# Side-chain substitutions in a minibinder against Trafficking protein particle complex subunit 2-like protein

The target is Trafficking protein particle complex subunit 2-like protein, from Viridiplantae.

Target sequence: MIVCVGVVGQANNPLFIQSYTEGDDALKFHHVVHCALDVIEEKATPKKGGTGYNETYLGLLYPTEDYKVYGYVSNTRVKFIMVSDDLDAKEADVRGFFKRFHAAYVDAALNPFHVPGKRLASPTFAARVNGIVNGFGKSTA

Starting binder sequence: SKKLKEYTREKRRILRRRISDMPNFILYFAEIIAEEVKDPEEQRREIIKVIRFFIKFYKQEVKEIKKEIEEFRRRHQ

In silico complex, binder last:
């Protein structure tokens, strides 16, 4: 299952971090999102004259014994992180997750009452993300 | 020696980035606590927990990176 998701702005400021675990594990996953930014920076550094960091899906950033961390970067340099305890998650499911997660972010960011670069405090956004997380790996069947 | 210098520089760059980003992560959590926790004394305790948690992790990261640099040096004598 997905245990944590994060959206981090251009200035490495968190816009949304949601843990789906209890207690001290929630703080652990916030730190995991923080550390993931180092790996995103390495993979997303632009390369001159090439396709370097033009890709939006970065894939597996790093595995651990108990979970895997995945990354995605939008063309506007907003970073998306997903942490899963399913060590056998299918690549297609992870890609589909980021497609839906990014779409949810775009819809929230287009809200005229949203201040760009500020925390995404919308209950509607959080509820939509919860639905995407709860549907992960179930493929609608 | 040149390999050690480059390895050390890269590890220090990672630390500097984490230090630079840490206040933003603390502030994100502190803002949520300020909105959701109404009792002022409980609010203060929760924010201090967050600050202590991140400082503890940063200190541990410094220790681990120092160990990695020393191990790299021993391997490349």
């Amino acid at each position: 299952m997905i245990v944590c998701v994060g959206v981090v702005g251009q200035a490495n400021n968190p816009l949304f971090i949601q843990s789906y675990t209890e207690g001290d594990d929630a703080l652990k996953f916030h730190h995991v999102v923080h550390c993931a930014l180092d790996v995103i920076e390495e993979k997303a550094t632009p390369k001159k004259g090439g396709t370097g960091y033009n890709e939006t899906y970065l894939g597996l950033l790093y595995p651990t014994e108990d979970y895997k961390v995945y990354g995605y970067v939008s063309n506007t340099r907003v970073k998306f992180i997903m942490v899963s305890d399913d060590l056998d998650a299918k690549e297609a499911d992870v890609r589909g997750f980021f497609k839906r997660f990014h779409a949810a972010y775009v819809d929230a960011a287009l809200n005229p009452f949203h201040v760009p670069g500020k925390r995404l405090a919308s209950p509607t956004f959080a509820a939509r993300v919860n639905g995407i997380v709860n549907g992960f790996g179930k493929s609608t069947a | 020696s040149k390999k050690l210098k480059e390895y050390t520089r890269e590890k220090r760059r990672i630390l500097r980035r984490r230090i630079s980003d840490m206040p933003n992560f603390i502030l994100y959590f502190a803002e949520i606590i300020a909105e959701e926790v109404k009792d002022p004394e409980e609010q203060r305790r929760e924010i201090i927990k967050v600050i202590r948690f991140f400082i503890k992790f940063y200190k541990q990261e410094v220790k681990e990176i120092k160990k990695e640099i020393e191990e790299f040096r021993r391997r490349h004598q």

All structures and outcomes described here are computed predictions, and none has been tested by experiment.

## The target's histidines and the R119 loop

The first step is F54K, in helix 2 of the binder, where the phenylalanine only grazes target H30 and H34. With this substitution, the predicted affinity of the binder for the target rises. The lysine hydrogen-bonds to target H31 and H34, suggesting that its long reach and polar tip engage histidines that the phenyl ring leaves largely unused. This variant becomes the reference, the best design so far, on which each step is built and against which it is judged.

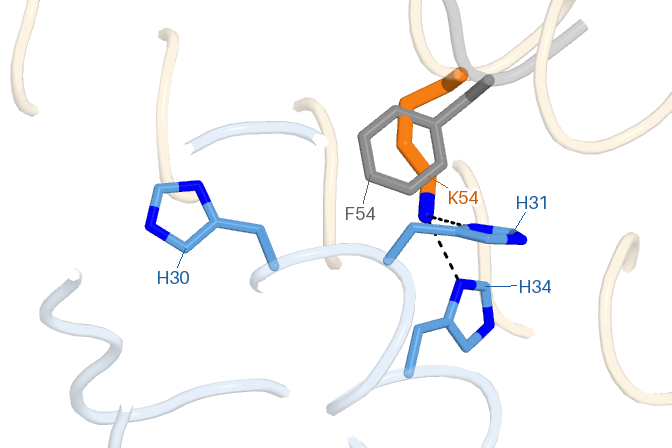
F54K beside target H30, H31 and H34, with the old side chain in gray, the new one in orange and target residues in blue. Each close-up shows one of several predicted models, with close polar atoms joined by dashes; some don't hold up in repeat predictions, and the text doesn't count them.

E31W replaces a helix 1 glutamate that forms a salt bridge with target R119. For the binder carrying E31W, the modelled association is strongly disfavored relative to the reference. The variant cannot be placed reliably on the target, so its contacts are unknown. The loss of a charge partner for the arginine and the bulk of the indole are both plausible causes.

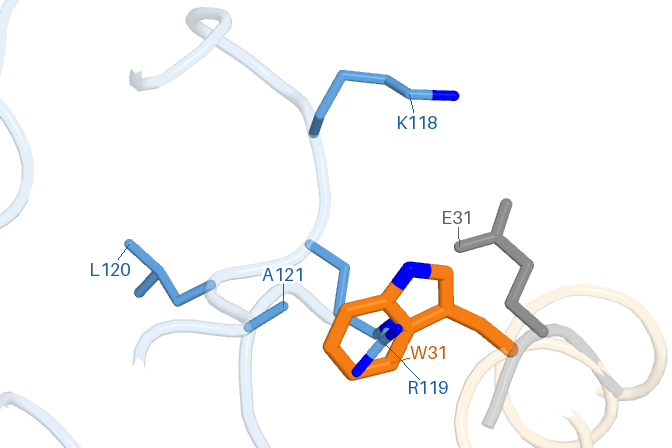
E31W, overlaid on the reference pose, with target K118, R119, L120 and A121.

## The surface around target P14 and I17

Y28L alters a helix 1 tyrosine that lies against target P14, L15, F16, I17 and R119 and hydrogen-bonds to the backbone of I17. Upon this substitution, the complex is predicted to form less readily. Leucine still meets P14, I17 and R119, but loses L15, F16 and the hydrogen bond. Elsewhere, binder N24 leaves target N13 and binder E31 loses its salt bridge, while binder K49 gains contacts with target D24 and L27. The site appears to need tyrosine's broad ring, its hydroxyl, or both.

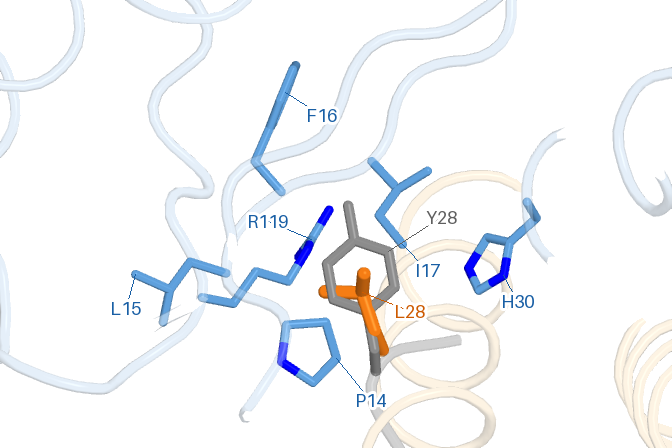
Y28L with target P14, L15, F16, I17, H30 and R119.

One turn earlier in the helix, F25I replaces a ring that rests on target P14, I17, H34 and L37. Should F25I be adopted, the target is expected to be held far more weakly. No dependable bound arrangement emerges. Isoleucine is also hydrophobic, but its shorter, β-branched side chain probably cannot cover the same surface.

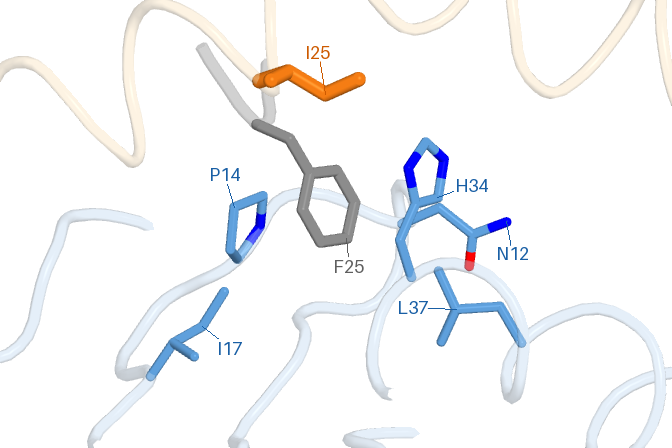
F25I, overlaid on the reference pose, with target N12, P14, I17, H34 and L37.

The next step combines F25Y, at that same site, with R18K in helix 1. Binder R18 touches target C35, forms a salt bridge with D38 and makes a backbone hydrogen bond to H34. The computed affinity shows a steep decline from the reference. Again the binder's placement is uncertain. An added hydroxyl may be poorly tolerated on this largely nonpolar patch, or lysine may fail to reproduce arginine's interactions, but the two effects cannot be separated.

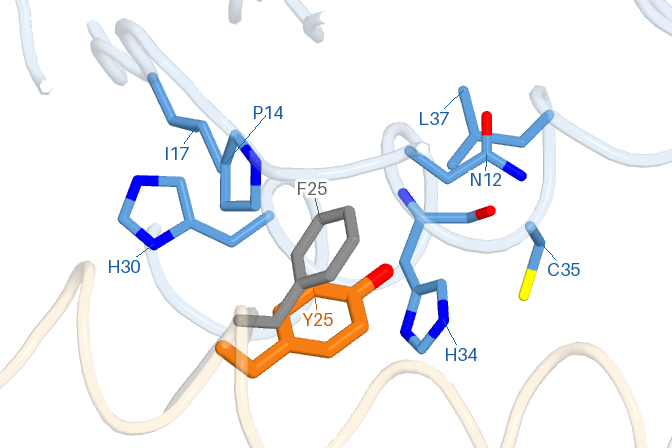
F25Y, overlaid on the reference pose, with target residues including P14, I17, H34 and L37.

## Along the target helix from L27 to E42

E10K and F57M are made together. Binder E10, in helix 1, has no persistent contact with the target, while F57, in helix 2, lies against target L27, K28 and H31. This variant's predicted grip on the target is tighter than before, and it becomes the reference. K10 forms a salt bridge with target E42, and M57 retains only H31. Binder F53 also gains H31, and binder R18 exchanges its hydrogen bond to target H34 for packing. Replacing a like charge near E42 with an opposite one is a plausible source of the gain, although neither substitution is tested alone.

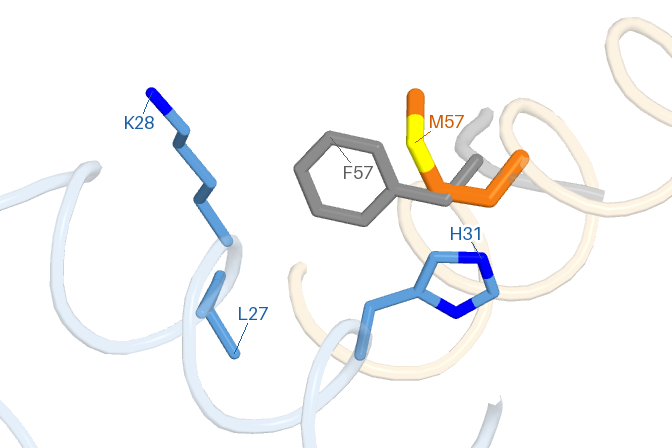
F57M with target L27, K28 and H31.

F53N puts a small polar residue in place of a helix 2 ring that covers target L27, K28 and H31. With F53N, the predicted affinity stays about where it was, and the reference is retained. The asparagine touches only L27, and several helix 1 contacts shift. The ring's wider coverage therefore seems to contribute little, or to be offset by those shifts.

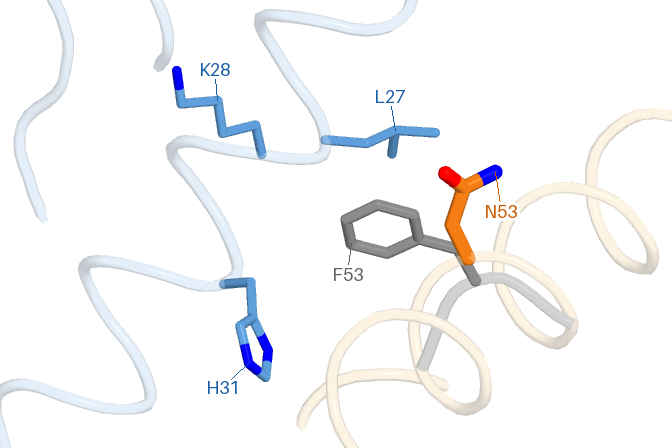
F53N with target L27, K28 and H31.

R18L and F29Q both lie in helix 1. In the reference, binder R18 touches target H34 and C35 and pairs with D38, while binder F29 rests on target L27 and H30. For the binder carrying both, the modelled association is favored over the reference, and the pair is carried forward. L18 keeps H34 and C35 and makes a backbone hydrogen bond to H34, but cannot form the salt bridge. Q29 keeps only H30. Binder D21 and F53 also lose their packing against target H34 and H31, respectively. These changes, mostly losses, do not readily explain the gain.

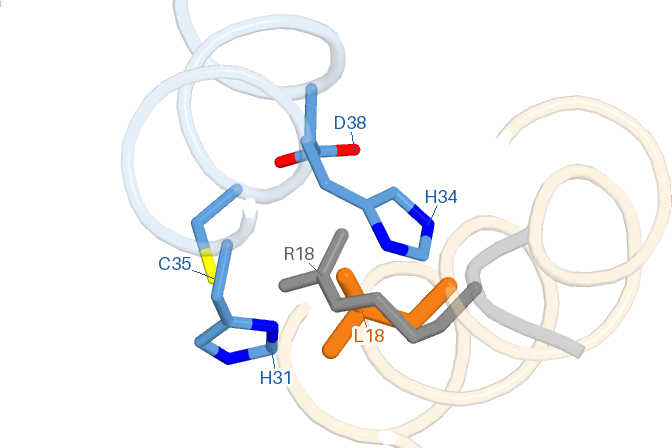
R18L with target H31, H34, C35 and D38.

## Target H34 and its surroundings

F25L returns to the binder ring that now contacts target P14, I17, V33, H34 and L37. Upon this substitution, the complex is predicted to form much less readily. Leucine reaches only P14 and H34, and binder K54 loses its hydrogen bond to target H31. Since leucine is not β-branched, incomplete coverage of the patch is a likelier explanation than branching for both this result and that of F25I.

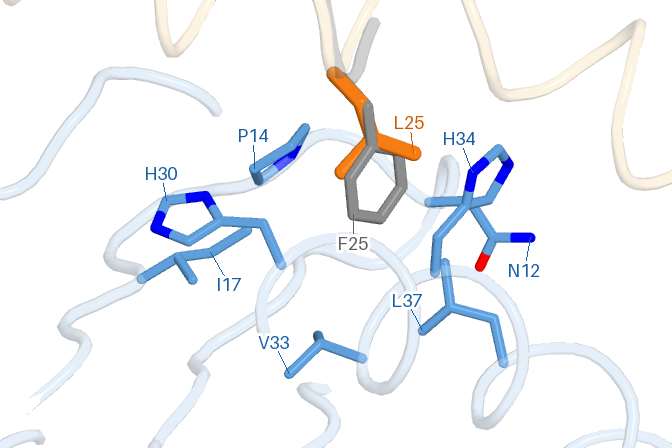
F25L with target residues including P14, I17, V33, H34 and L37.

M22I and K54I change one residue in each binder helix. M22 only brushes target H34, whereas K54 hydrogen-bonds to target H31 and H34. Should both be adopted, the target is expected to be held far more weakly. I22 remains marginal and I54 makes no lasting contact, and new packing by binder D21, Q29 and E61 does not make up the difference. The lost histidine contacts are the likelier cause, although an effect of M22I cannot be excluded.

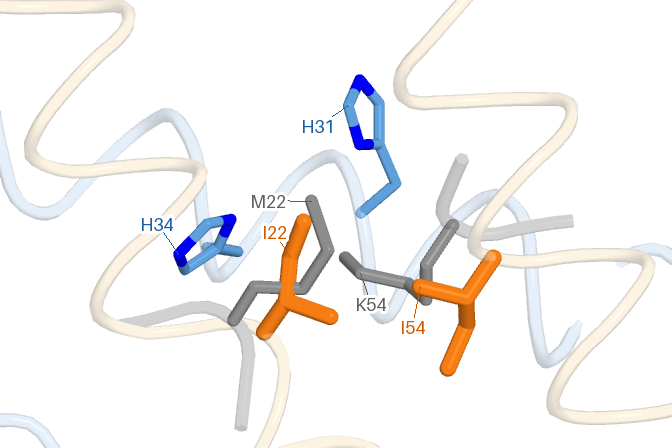
K54I and M22I with target H31 and H34.

L18R restores the binder's arginine in place of a leucine that touches target H34 and C35 and makes a backbone hydrogen bond to H34. The computed affinity improves on the reference, and this variant takes its place. R18 keeps the hydrogen bond and the C35 contact while lying against target D38 and forming a salt bridge with it, which probably accounts for the gain. Binder F53 also regains target H31. The new reference differs from the earlier E10K and F57M variant only by F29Q, so the glutamine appears to have supplied the benefit when it was paired with R18L.

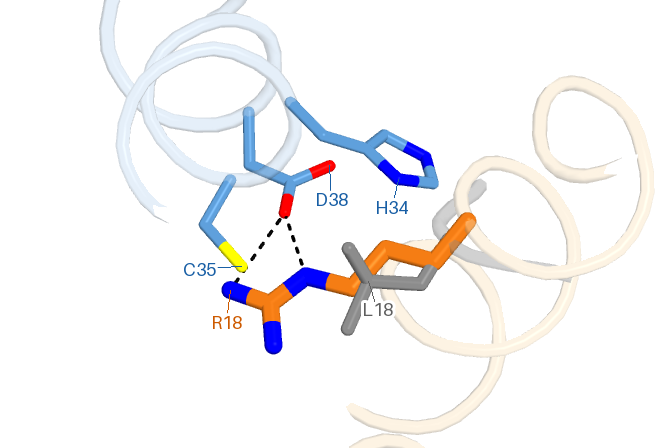
L18R with target H34, C35 and D38.

## The N12 loop and the target helix near L27

D21L is combined with K49R. Binder D21, in helix 1, hydrogen-bonds to target N12 and touches both N12 and H34, while K49, in helix 2, lies against target L27. This variant's modelled grip is looser than before. L21 contacts N12 and L37 without the hydrogen bond, and R49 scarcely reaches L27. Binder R17 loses its salt bridge with target D38 and binder R18 its packing there, although other contacts form along helix 1. Removing the polar partner of N12 may underlie the decline.

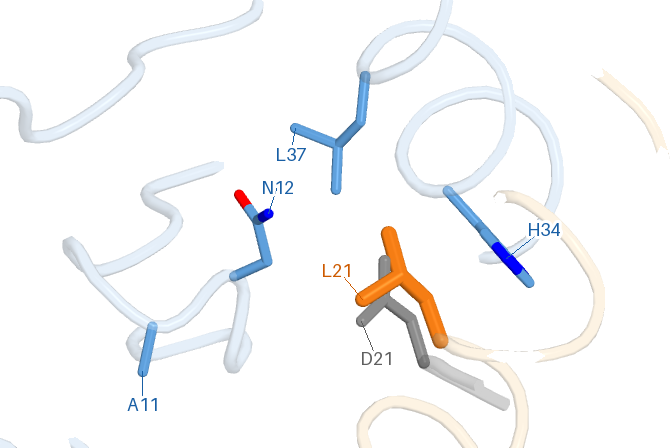
D21L with target A11, N12, H34 and L37.

N24L and K54W replace a helix 1 asparagine that touches target N13 and the lysine that bonds to target H31 and H34. With both substitutions, the predicted affinity is essentially unchanged, and neither is kept. L24 still touches N13, while W54 spreads across target H30, H31 and H34. Broad packing on the histidines may substitute for hydrogen bonding to them, though opposing effects of the two substitutions remain possible.

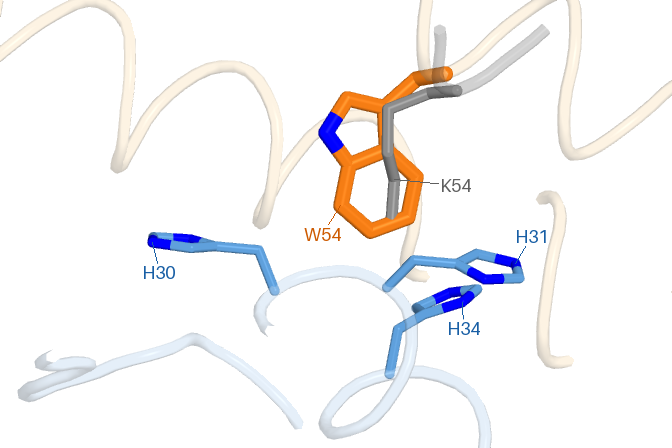
K54W with target H30, H31 and H34.

K49R is next made alone, at the binder lysine that rests on target L27. For this binder, the modelled association is on par with the reference, which stays in place. The arginine keeps L27 and adds a salt bridge with target D24, perhaps too exposed to solvent to be worth much. This neutral result points to D21L as the likely cause of the earlier decline.

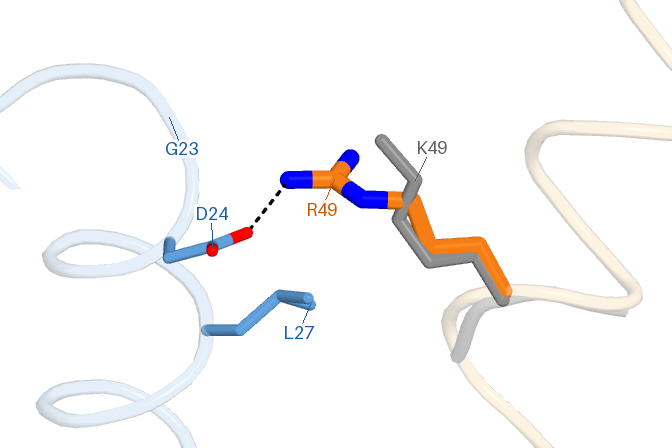
K49R with target G23, D24 and L27.

## Target R119, H31 and the P14 surface

Y28D and M57E introduce an acidic residue into each binder helix. Y28 contacts target P14, F16, I17, H30 and R119 and bonds to the I17 backbone, while M57 touches target H31. Upon these substitutions, the complex is predicted to form far less readily. The variant has no well-defined position on the target. A short, charged side chain probably suits the tyrosine's site poorly, in keeping with Y28L, but M57E may share responsibility.

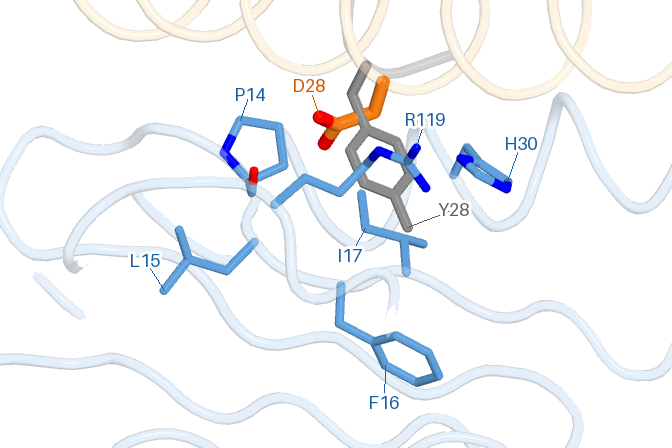
Y28D, overlaid on the reference pose, with target P14, L15, F16, I17, H30 and R119.

I32E and M57N replace a helix 1 isoleucine that lies against target R119 and the methionine beside target H31. Should they be adopted, the target is expected to be held much more weakly. The binder takes up a different pose, in which E32 only skims target K118 and N57 barely reaches target P112. One or both nonpolar contacts may help hold the reference orientation. An acid placed beside R119 evidently does not guarantee a salt bridge.

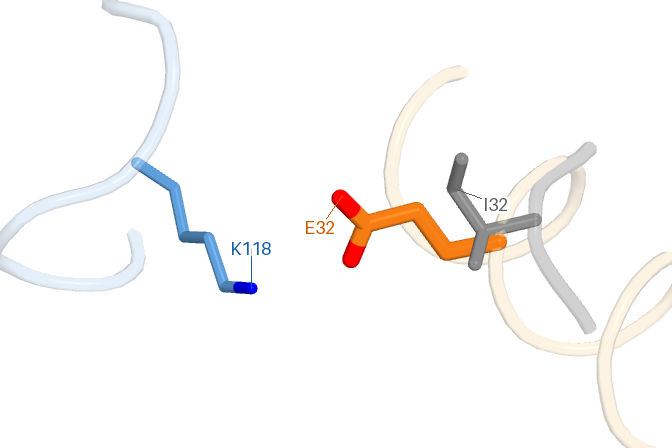
I32E near target K118, with the reference binder overlaid on the variant's pose.

F25M puts a flexible thioether in place of the binder ring that covers target P14, I17, H34 and L37. The computed affinity declines from the reference. Methionine retains P14 and H34 but loses I17 and L37. Its penalty is milder than that of leucine, which touches the same residues, possibly because an unbranched chain adapts better to the surface.

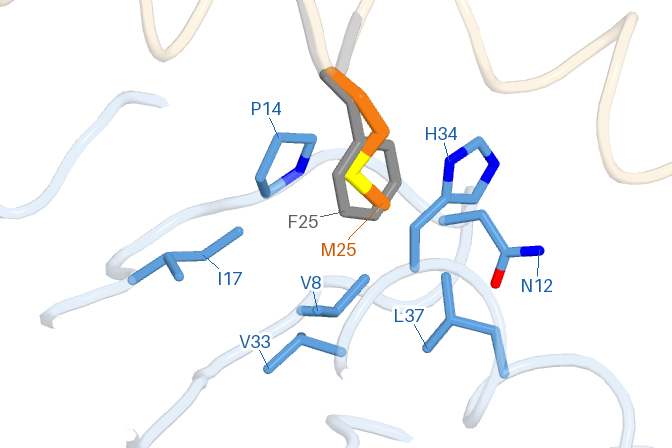
F25M with target residues including P14, I17, V33, H34 and L37.

F25V sets a smaller side chain against the same target patch of P14, I17, H34 and L37. The variant's predicted grip is far looser than before. Valine meets only P14 and H34. Binder R18 also loses its hydrogen bond to target H34 and its packing on D38, and binder F53 leaves target K28, suggesting that underfilling this site disturbs other parts of the interface.

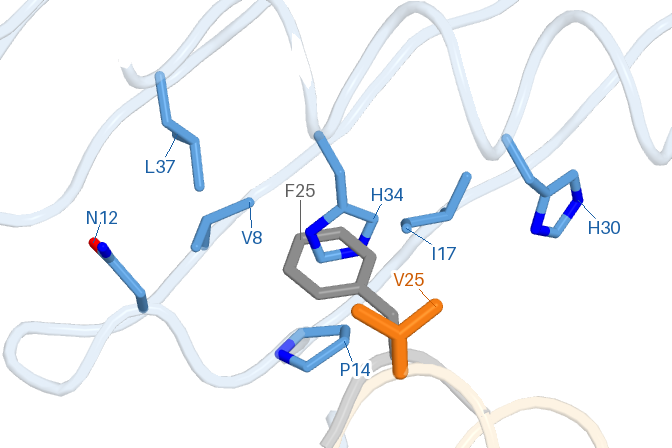
F25V with target residues including P14, I17, H30, H34 and L37.

## The interface as a whole

The best design overall is the reference established by L18R. It differs from the start by E10K, F29Q, F54K and F57M, is predicted to bind far better, and has a confidently modelled interface.

Final binder sequence: SKKLKEYTRKKRRILRRRISDMPNFILYQAEIIAEEVKDPEEQRREIIKVIRFKIKMYKQEVKEIKKEIEEFRRRHQ

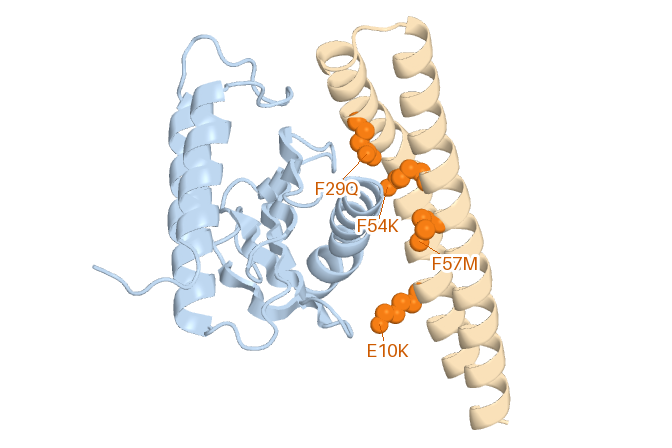
The final complex, with the target in pale blue, the binder in pale orange and the side chains that differ from the start as orange spheres.

The predictions favor a binder anchored by two aromatic residues in helix 1. Position 25 is best served by phenylalanine, which spans target P14, I17, H34 and L37. Methionine falls short there, and isoleucine, leucine and valine fall far shorter, as does tyrosine in combination with R18K. Position 28 favors tyrosine, which joins broad packing to a hydrogen bond with the target I17 backbone.

Around these anchors, the predictions favor polar complementarity: arginine at 18 for target D38, glutamate at 31 for R119 and, probably, aspartate at 21 for N12. Position 54 favors a side chain that reaches the target histidines, with lysine the best supported and tryptophan a possible alternative. Glutamine is preferred to phenylalanine at 29, and lysine at 10, facing target E42, is favored jointly with methionine at 57. Binder positions 49 and 53 tolerate the substitutions tried. The changes to avoid, on these predictions, are shrinking either aromatic anchor, trading the polar contacts at 18, 21 or 31 for hydrophobic bulk, and making positions 32 and 57 polar together.